# Substitutions in an antibody Fv against cytidine deaminase

Target, bacterial cytidine deaminase: MAGTTPAAGLLAAAKALLPLAAARYSNFPVGAVIEDDSGGVHPGVNVESVSYGLTVCAERSALFGALARGARAFRRLAVVAERLKPVLPCGACRQVLLEYAPDLVIVVEGADGRPEEIALRDLLPRPFTRLQPAP

Starting Fv, each chain numbered sequentially: VH: QVQLVQSGAEVKKPGASVKVSCKAFGYTFFFYMNHWVRQAPGQGLEWVGWIFLNRGKTNYAQKFQGRVTMTRDTSISTAYMELSRLRSDDTAVYYCARQSLLEALSAIWGQGTMVTVSS VL: DIQMTQSPSSVSASVGDRVTIACRASESIGYYLNWYQQRPGKAPQLLIYAADVRASGVPSRFSGSGSGTDFTLTINSLQPEDFATYYCQQSDSPPYTFGGGTKLEIK

Modelled complex:
């Protein structure tokens, strides 16, 4: 019954979230959606603080919301920024995403306007030595 | 399942205001953008703006800035669009359309509200 | 504002024909383009979003393509219910402007 949302559909959902971002300090809105293993799609936007260590990126916002709703296994995460293509998760987001979803595929806007899919593992320069086992 | 029902047709004189309502039946109100789109007789579609129903944040097309106000009342699942200082070229069918942020951008449209502006 | 130009403004066709409708954006919108069908006297209905993704319940004879500035809606093997007006809409940035429409009429 639940179909797989096309990559373009996930990006469109993330794009629609951009007006909701709380990017008052950077003026760099980012939207994200994370897809769980049942096909549920969970939204996130960046929430900035003047203390940069307290800033929550859109990717973590989406993951945290999904976890609070009881999702525990994830397939894909789409991330979109208003003015930058591609936008990739920052190092902190990559680390947190890897801890909860080591097999996650990241969906981004390619430079040519087409969706691109990149394995999360390919974005992290170091091997997984102390993370949770793959499902 | 979800249905949008709009208020009835309005006839107004130039300079008056109109307030169109759009009520949702069949689900919770919170994660939807409510778009307003108009269509003059025999013409194409024109985007007016949106309201995010959760917090009431709005975005209006520049053409309508200063004349349009979009609001909502979540207790009765209803969005509103008010257009002021009406002119004859505001004669159109006004549609609401709700876009779910969680269902792959599906959109549900109301039946439309005819607003006629004539002397 | 991003201007959306549709062509042709009208087309006459017969049941069973293949029809192609073009939409051009005044600047790149990536793939953030919707297609709508509007039957006479009815509200528009979403056919295609994200340039090439069919909305739920839309028959496979409808397909979209394109990215950047040039987009196409193709209808294969026209059916009687397909005679309507079709609109593109960019969904990249507000205002979310529509094309001028293409009226598909029975020949």
């Amino acid at each position: 019954m639940a179909g797989t949302t096309p990559a373009a559909g996930l990006l469109a959902a993330a794009k629609a979230l951009l007006p909701l971002a709380a990017a008052r300090y950077s003026n760099f809105p980012v939207g994200a959606v994370i897809e769980d293993d049942s096909g549920g799609v969970h939204p996130g936007v960046n929430v900035e603080s003047v203390s940069y260590g307290l800033t929550v990126c859109a990717e973590r916002s989406a993951l945290f919301g999904a976890l609070a709703r009881g999702a525990r296994a994830f397939r894909r995460l789409a991330v979109v920024a208003e003015r930058l293509k591609p936008v990739l998760p920052c190092g902190a987001c990559r680390q947190v995403l890897l801890e909860y979803a080591p097999d996650l595929v990241i969906v981004v806007e390619g430079a040519d306007g087409r969706p691109e899919e990149i394995a999360l593992r390919d974005l992290l320069p170091r091997p997984f030595t102390r993370l949770q086992p793959a499902p | 399942q979800v249905q949008l029902v709009q208020s009835g047709a309005e006839v107004k004189k130039p300079g008056a205001s109109v307030k169109v309502s759009c009520k949702a039946f069949g689900y919770t109100f919170f994660f939807y953008m409510n778009h307003w789109v108009r269509q003059a007789p025999g013409q194409g579609l024109e985007w007016v703006g949106w309201i995010f129903l959760n917090r009431g944040k709005t975005n209006y097309a520049q053409k309508f800035q200063g004349r349009v106000t979009m609001t909502r009342d979540t207790s009765i699942s209803t969005a509103y669009m008010e257009l002021s200082r009406l002119r004859s070229d505001d004669t159109a069918v006004y549609y609401c359309a709700r876009q779910s942020l969680l269902e792959a951008l599906s959109a549900i449209w109301g039946q439309g509200t005819m607003v006629t502006v004539s002397s | 504002d991003i201007q959306m130009t549709q062509s042709p403004s009208s087309v006459s066709a017969s049941v069973g024909d293949r029809v192609t409708i073009a939409c051009r954006a005044s600047e790149s919108i990536g793939y953030y383009l919707n297609w709508y069908q509007q039957r006479p006297g009815k509200a528009p209905q979403l056919l295609i979003y994200a340039a090439d993704v069919r909305a739920s319940g839309v028959p496979s004879r409808f397909s979209g393509s394109g990215s950047g500035t040039d987009f196409t809606l193709t209808i294969n093997s026209l059916q009687p219910e397909d005679f309507a007006t079709y609109y593109c809409q960019q969904s990249d940035s507000p205002p979310y402007t529509f094309g001028g429409g293409t009226k598909l009429e029975i020949k």

All structures and binding changes here are computed predictions, not laboratory measurements.

## Mutant 1

Valine in place of heavy-chain Lys57, with tyrosines in place of heavy-chain Leu101 and light-chain Val53, renders predicted binding far weaker. Lys57 originally hydrogen-bonds to the backbone of target Pro19, which valine's side chain cannot do. The tyrosines may crowd the target near Ala16 and Pro6, but no reliable pose emerges to confirm this. The starting design remains the incumbent.

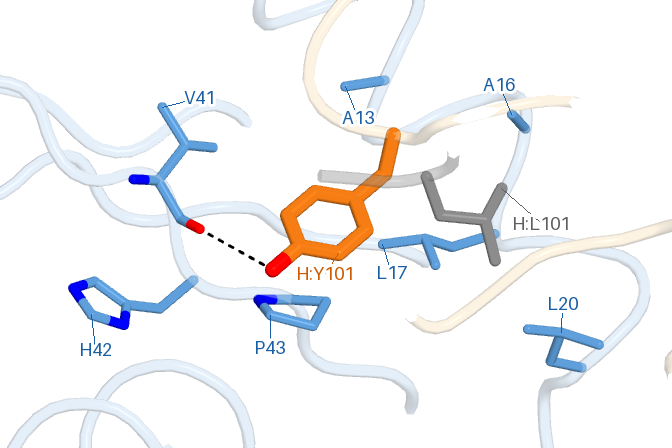
Tyrosine (orange) in place of heavy-chain Leu101 (gray), with target residues (blue) including Ala13, Ala16, Leu17 and Leu20. Here and below, any dashes link polar atoms that lie close in one sampled model; only those that persist from model to model count as bonds in the text.

## Mutant 2

For arginines in place of light-chain Tyr31 and Tyr32, and glycine in place of light-chain Ser91, the predicted change in binding is a large decrease. In the incumbent, Tyr31 rests on target Gly113 and Pro115, while Tyr32 lies against target Ala12 and Lys15 and hydrogen-bonds to Glu109. The mutant cannot be placed confidently, so repulsion between the arginines and Lys15 is only a possibility.

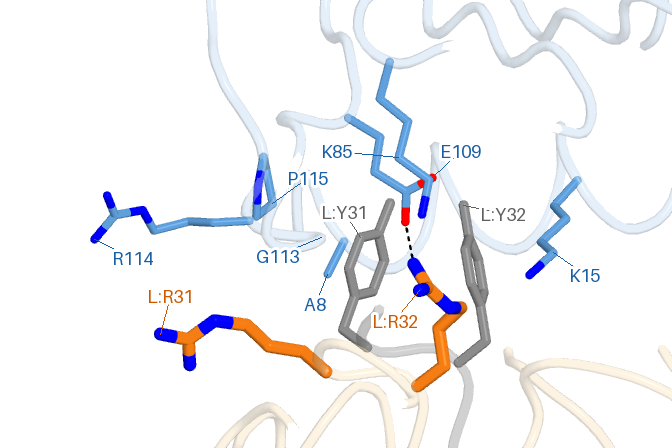
Arginines in place of light-chain Tyr31 and Tyr32, with target Lys15, Glu109 and Gly113.

## Mutant 3

In this model, aspartates in place of light-chain Tyr31 and Ser91, with serine in place of light-chain Ala50, appear to leave the Fv far worse at binding. No dependable pose results. Polar groups may be poor replacements where Ala50 meets target Ala8 and Tyr31 meets target Pro115.

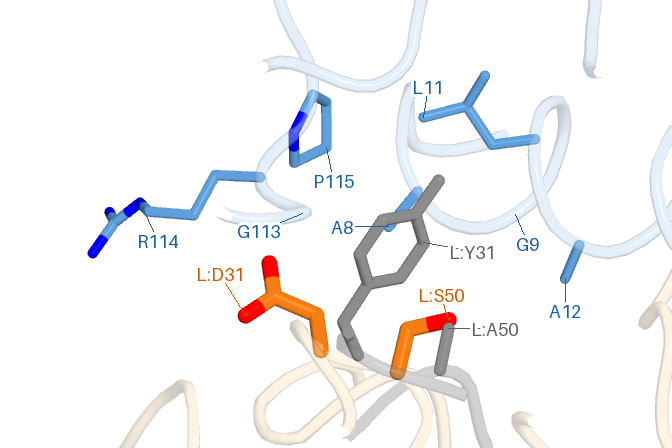
Aspartate and serine in place of light-chain Tyr31 and Ala50, with target Ala8, Gly113 and Pro115.

## Mutant 4

Isoleucine in place of heavy-chain Leu101, with serine and tyrosine in place of light-chain Tyr32 and Val53, makes modelled binding much weaker. Serine lacks the ring and probably the reach to target Glu109, though the uncertain pose leaves the cause open.

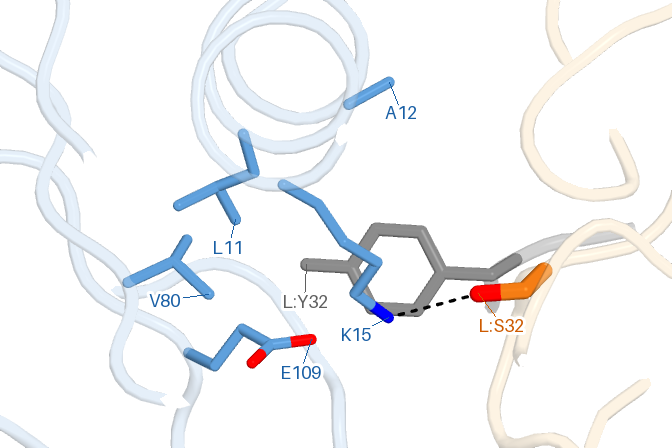
Serine in place of light-chain Tyr32, with target Ala12, Lys15 and Glu109.

## Mutant 5

For serine, isoleucine and tyrosine in place of light-chain Gly30, Tyr31 and Asp92, computed binding shows a large increase. Ile31 trades the old contacts with target Gly113 and Pro115 for Ala8 and Leu11, helix residues suited to an aliphatic partner. Tyr92 loses the salt bridge to target Lys15 but keeps the backbone hydrogen bond, and Ser30 only grazes the surface.

Elsewhere, light-chain Tyr49 and Val53 gain target Gly9 and Ala8 respectively, and light-chain Ser67 hydrogen-bonds to the backbone of target Asp112. No substitution can be credited alone, and all three pass into the new incumbent.

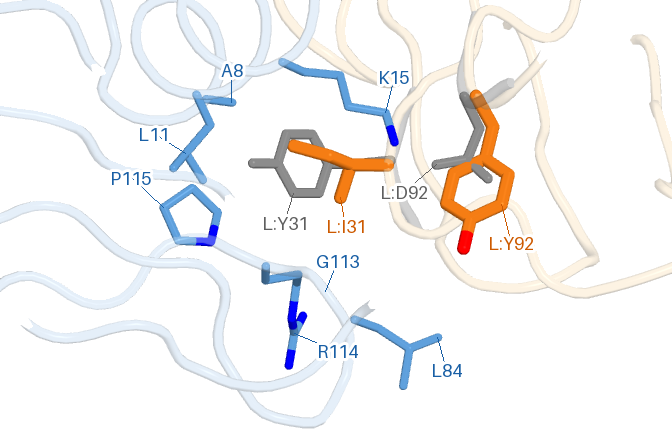
Isoleucine and tyrosine in place of light-chain Tyr31 and Asp92, with target Ala8, Leu11 and Lys15.

## Mutant 6

Tyrosine and threonine in place of heavy-chain Phe31 and Ala107, with arginine in place of light-chain Pro94, appear to leave modelled binding no better or worse. None of the old residues holds a steady contact, and of the new ones only Arg94 brushes the target, at Pro19. The incumbent stays.

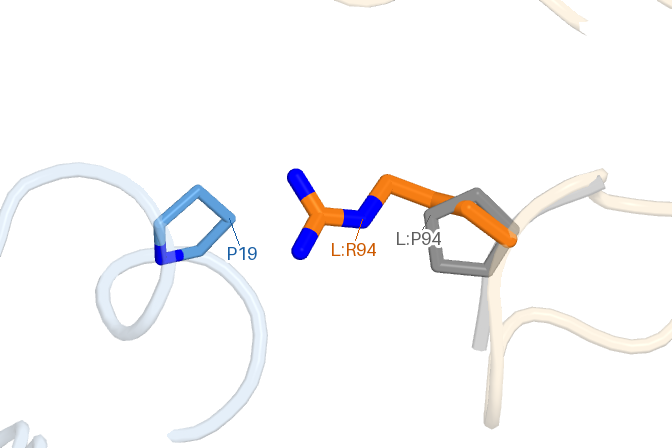
Arginine in place of light-chain Pro94, with target Pro19.

## Mutant 7

Alanine in place of light-chain Val53 renders predicted binding weaker. Valine spans target Pro6 and Ala8, whereas alanine keeps only Pro6, apparently too short to bridge both.

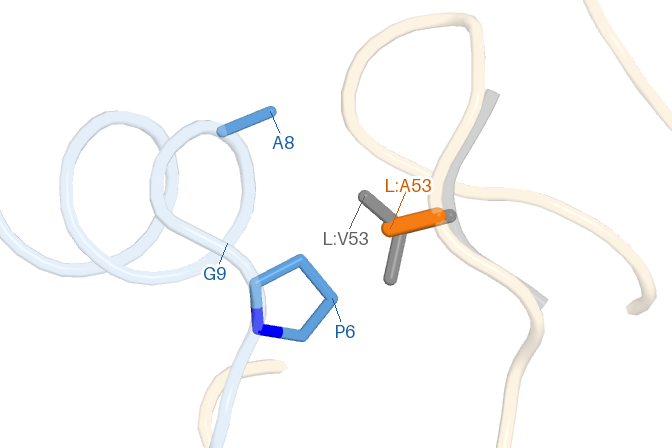
Alanine in place of light-chain Val53, with target Pro6 and Ala8.

## Mutant 8

For leucine in place of light-chain Ser30, the predicted change in binding is an increase. Serine skims target Glu109 and Gly113, while leucine settles against Gly113, where the absence of a side chain exposes the backbone. This packing seems to outweigh losing the hydrogen bond from light-chain Ser67 to target Asp112. Leu30 joins the incumbent.

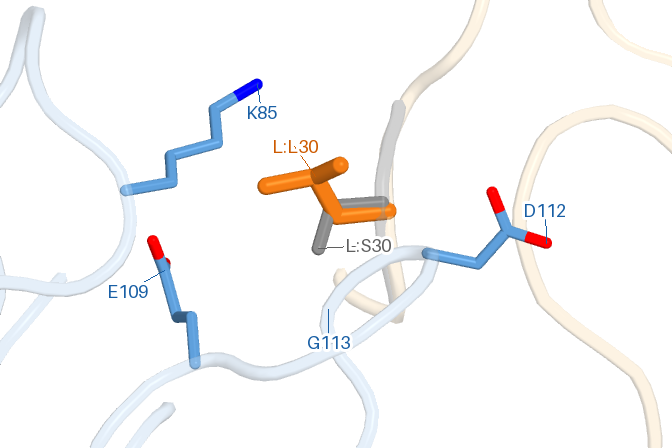
Leucine in place of light-chain Ser30, with target Glu109, Asp112 and Gly113.

## Mutant 9

In this model, methionine in place of heavy-chain Leu105, with serine and arginine in place of light-chain Leu30 and Pro94, appears to worsen binding. Positions 105 and 94 have no steady contact before or after. Light-chain Ser30 and Ile31 both fail to pack against target Gly113, the likely cost, although heavy-chain Leu101 gains target Ala16.

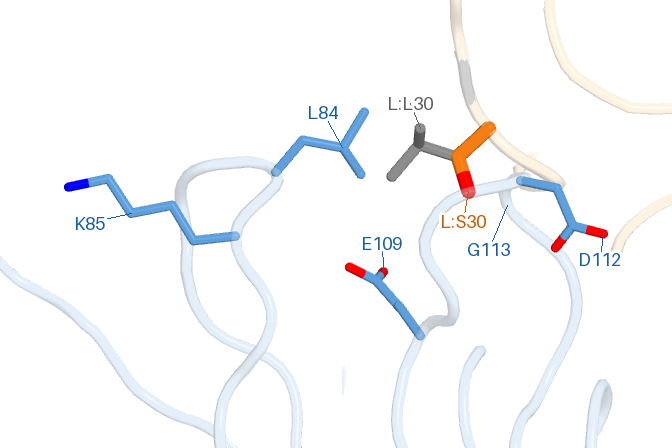
Serine in place of light-chain Leu30, with target Glu109 and Gly113.

## Mutant 10

Isoleucine, methionine and threonine in place of heavy-chain Leu101, Leu105 and Ala107 render predicted binding stronger. Position 101 extends its reach from target Leu17 to Ala13 and Ala16. Met105 covers target Ala12, Ala13 and Ala16, where leucine has no lasting contact. Heavy-chain Phe31 and Phe52 also gain target Leu20 and Pro19 respectively.

The alanines offer a shallow nonpolar surface that Ile101 and Met105 may fit jointly, since Met105 makes no steady contact in mutant 9. Thr107 does not engage the target, and its share is unknown. All three enter the incumbent.

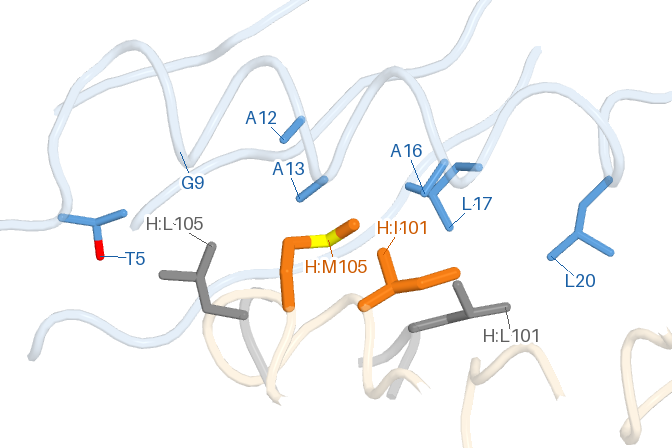
Isoleucine and methionine in place of heavy-chain Leu101 and Leu105, with target Ala12, Ala13, Ala16 and Leu17.

## Mutant 11

For leucine and phenylalanine in place of heavy-chain Ile101 and Met105, with serine in place of light-chain Leu30, computed binding decreases. Leu101 loses target Ala13, the stiffer Phe105 keeps only target Ala12, and Ser30 gives up leucine's packing against target Lys85 and Gly113. Any of these losses could contribute.

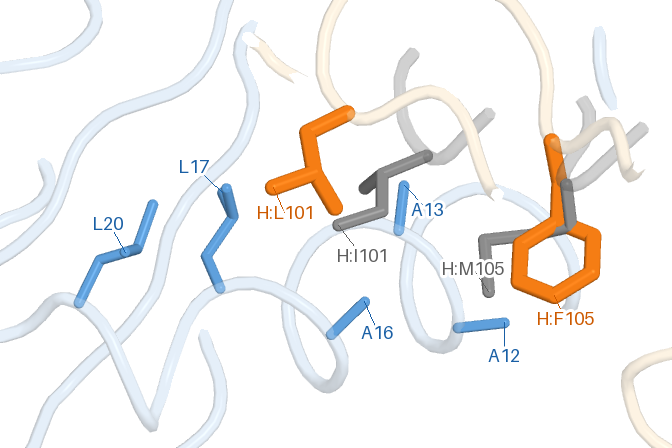
Leucine and phenylalanine in place of heavy-chain Ile101 and Met105, with target Ala12, Ala13 and Ala16.

## Mutant 12

Tyrosine and leucine in place of heavy-chain Phe31 and Ala104, with serine in place of light-chain Leu30, appear to leave modelled binding worse. Tyr31 preserves the contacts with target Leu20 and Pro43, and Leu104 adds target Thr5. Suspicion therefore falls on Ser30, which again loosens the hold on target Lys85 and Gly113.

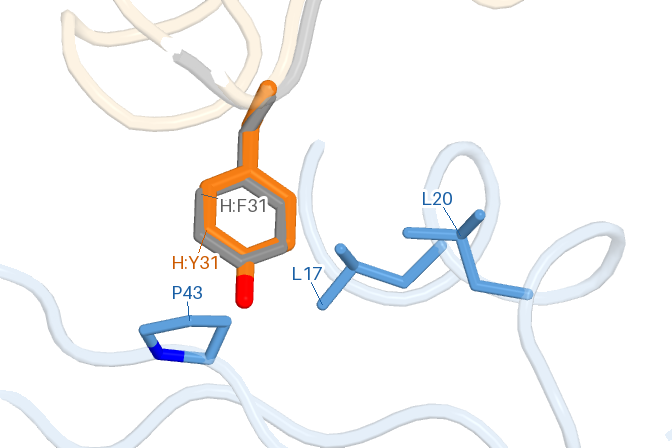
Tyrosine in place of heavy-chain Phe31, with target Leu20 and Pro43.

## Mutant 13

Valine in place of light-chain Ile31 lowers predicted affinity. Isoleucine nestles among target Ala8, Leu11, Gly113 and Arg114, while valine, one carbon smaller, makes only glancing contacts. Light-chain Val53 also loses target Ala8, and a new contact between light-chain Tyr32 and target Leu11 seems not to compensate.

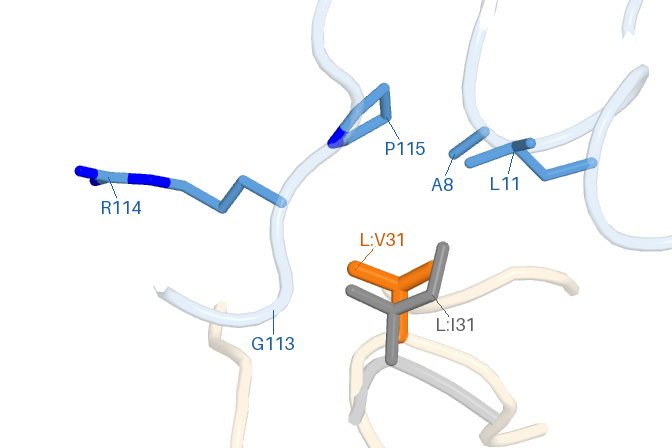
Valine in place of light-chain Ile31, with target Ala8, Leu11, Gly113 and Arg114.

## Mutant 14

For lysine in place of heavy-chain Phe31, with leucine and threonine in place of light-chain Asp52 and Val53, the expected change in binding is a large decrease. Lysine abandons target Leu20 and Pro43, which probably prefer a ring. The more polar Thr53 keeps target Pro6 but loses Ala8, and position 52 stays marginal. Light-chain Ile31 also loses target Leu11 and Arg114, so packing thins on both chains.

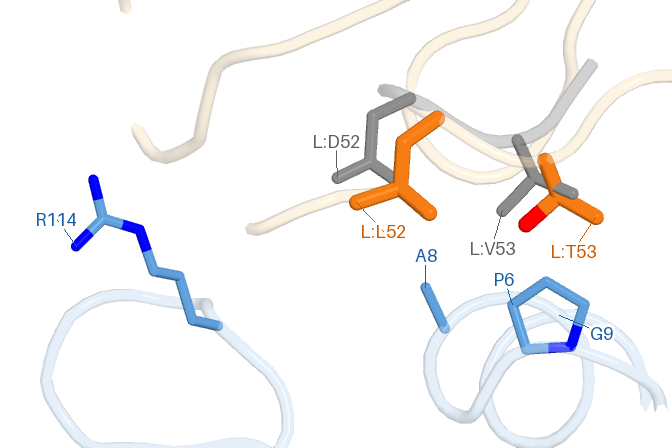
Leucine and threonine in place of light-chain Asp52 and Val53, with target Pro6 and Ala8.

## Mutant 15

In this model, tryptophan in place of light-chain Tyr32 appears to leave the Fv worse at binding. It keeps target Ala12 and Lys15 and adds Leu11, but forfeits the hydrogen bond to Glu109. Its bulk may also displace neighbours: light-chain Ile31 loses target Ala8 and Leu11, and light-chain Ala50 loses Ala8. Gains elsewhere, including a backbone hydrogen bond from light-chain Ser91 to target Lys15, apparently fall short.

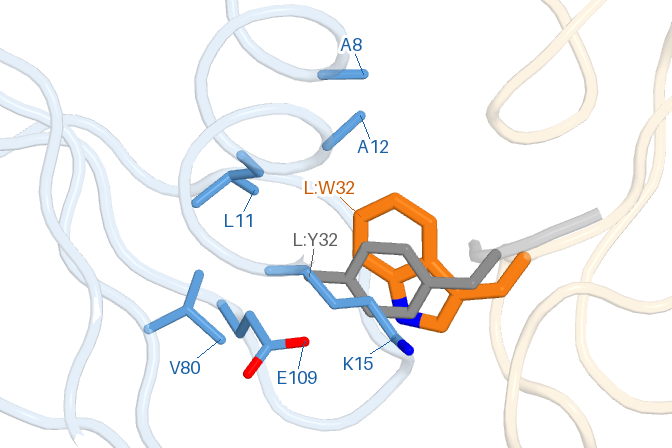
Tryptophan in place of light-chain Tyr32, with target Leu11, Ala12, Lys15 and Glu109.

## Mutant 16

Tryptophan in place of heavy-chain Arg55, with leucines in place of light-chain Tyr32 and Val53, renders predicted binding far weaker. Trp55 gains packing against target Leu20 and Leu53 keeps valine's contacts, but Leu32 cannot hydrogen-bond to target Glu109. The pose shifts, and heavy-chain Phe31, Phe52 and Ile101 each lose a contact. The missing tyrosine is a plausible cause, though not an isolated one.

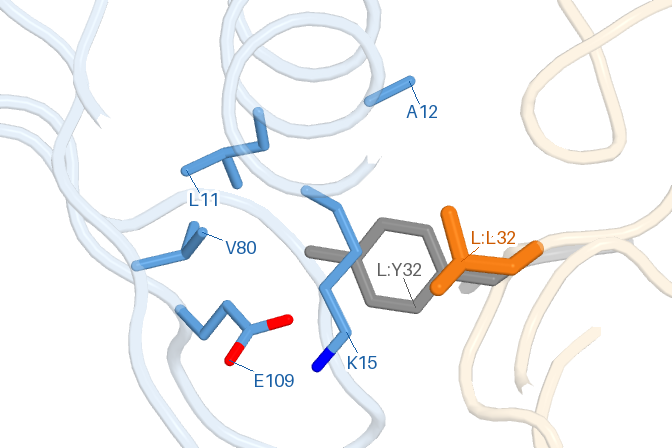
Leucine in place of light-chain Tyr32, with target Ala12, Lys15 and Glu109.

## Mutant 17

For arginine, glutamate and alanine in place of light-chain Tyr49, Asp52 and Val53, computed binding shows a large decrease. Arg49 keeps target Ala12 but loses Gly9, which may suit a flat ring better. Ala53 loses target Ala8 as Glu52 picks it up. Heavy-chain Phe31 and Ile101 also shed contacts, perhaps explaining a larger drop than with Ala53 alone.

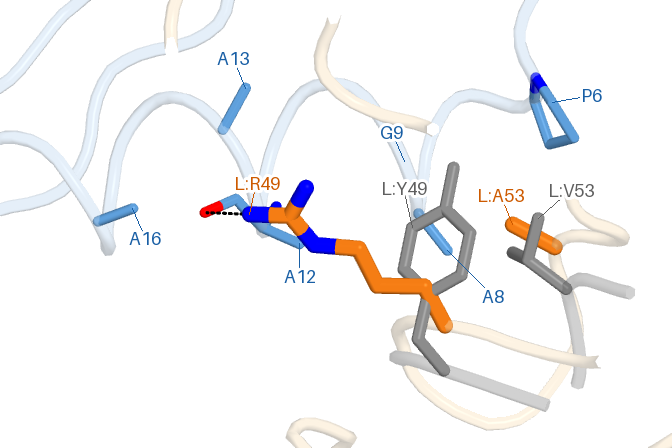
Arginine and alanine in place of light-chain Tyr49 and Val53, with target Pro6, Ala8, Gly9 and Ala12.

## What the target wants

The best design is mutant 10, with a confidently modelled interface and far better predicted binding than the start. It carries light-chain Leu30, Ile31 and Tyr92 and heavy-chain Ile101, Met105 and Thr107.

Final Fv: VH: QVQLVQSGAEVKKPGASVKVSCKAFGYTFFFYMNHWVRQAPGQGLEWVGWIFLNRGKTNYAQKFQGRVTMTRDTSISTAYMELSRLRSDDTAVYYCARQSILEAMSTIWGQGTMVTVSS VL: DIQMTQSPSSVSASVGDRVTIACRASESILIYLNWYQQRPGKAPQLLIYAADVRASGVPSRFSGSGSGTDFTLTINSLQPEDFATYYCQQSYSPPYTFGGGTKLEIK

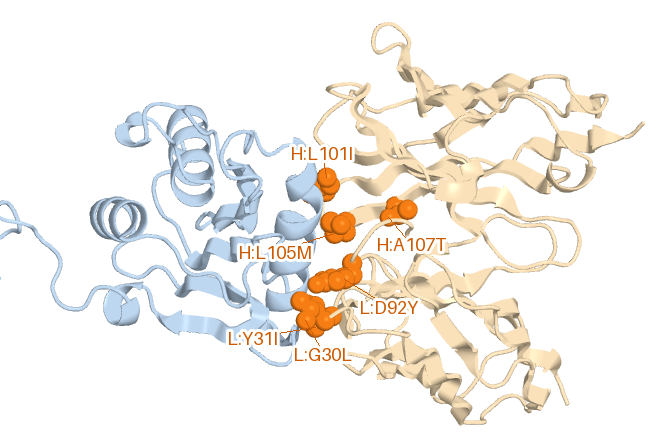
The final complex, with the target pale blue, the Fv pale orange and side chains that differ from the start as orange spheres.

The predictions favor close nonpolar packing along the target helix from Ala8 to Leu20. Aliphatic heavy-chain Ile101 and Met105 cover its central alanines. The rings of heavy-chain Phe31, Trp50 and Phe52 gather around target Pro19 and Leu20, where heavy-chain Lys57 adds a hydrogen bond.

On the light chain, single substitutions support leucine at 30 against target Gly113, isoleucine at 31 between helix and strand, valine at 53 across target Pro6 and Ala8, and tyrosine at 32, which both packs against the helix and hydrogen-bonds to target Glu109.

The predictions disfavor shortening those light-chain aliphatic residues or replacing Tyr32. Charge at position 31 of either chain, or at light-chain 49, also looks unfavorable, though that evidence comes only from combined substitutions.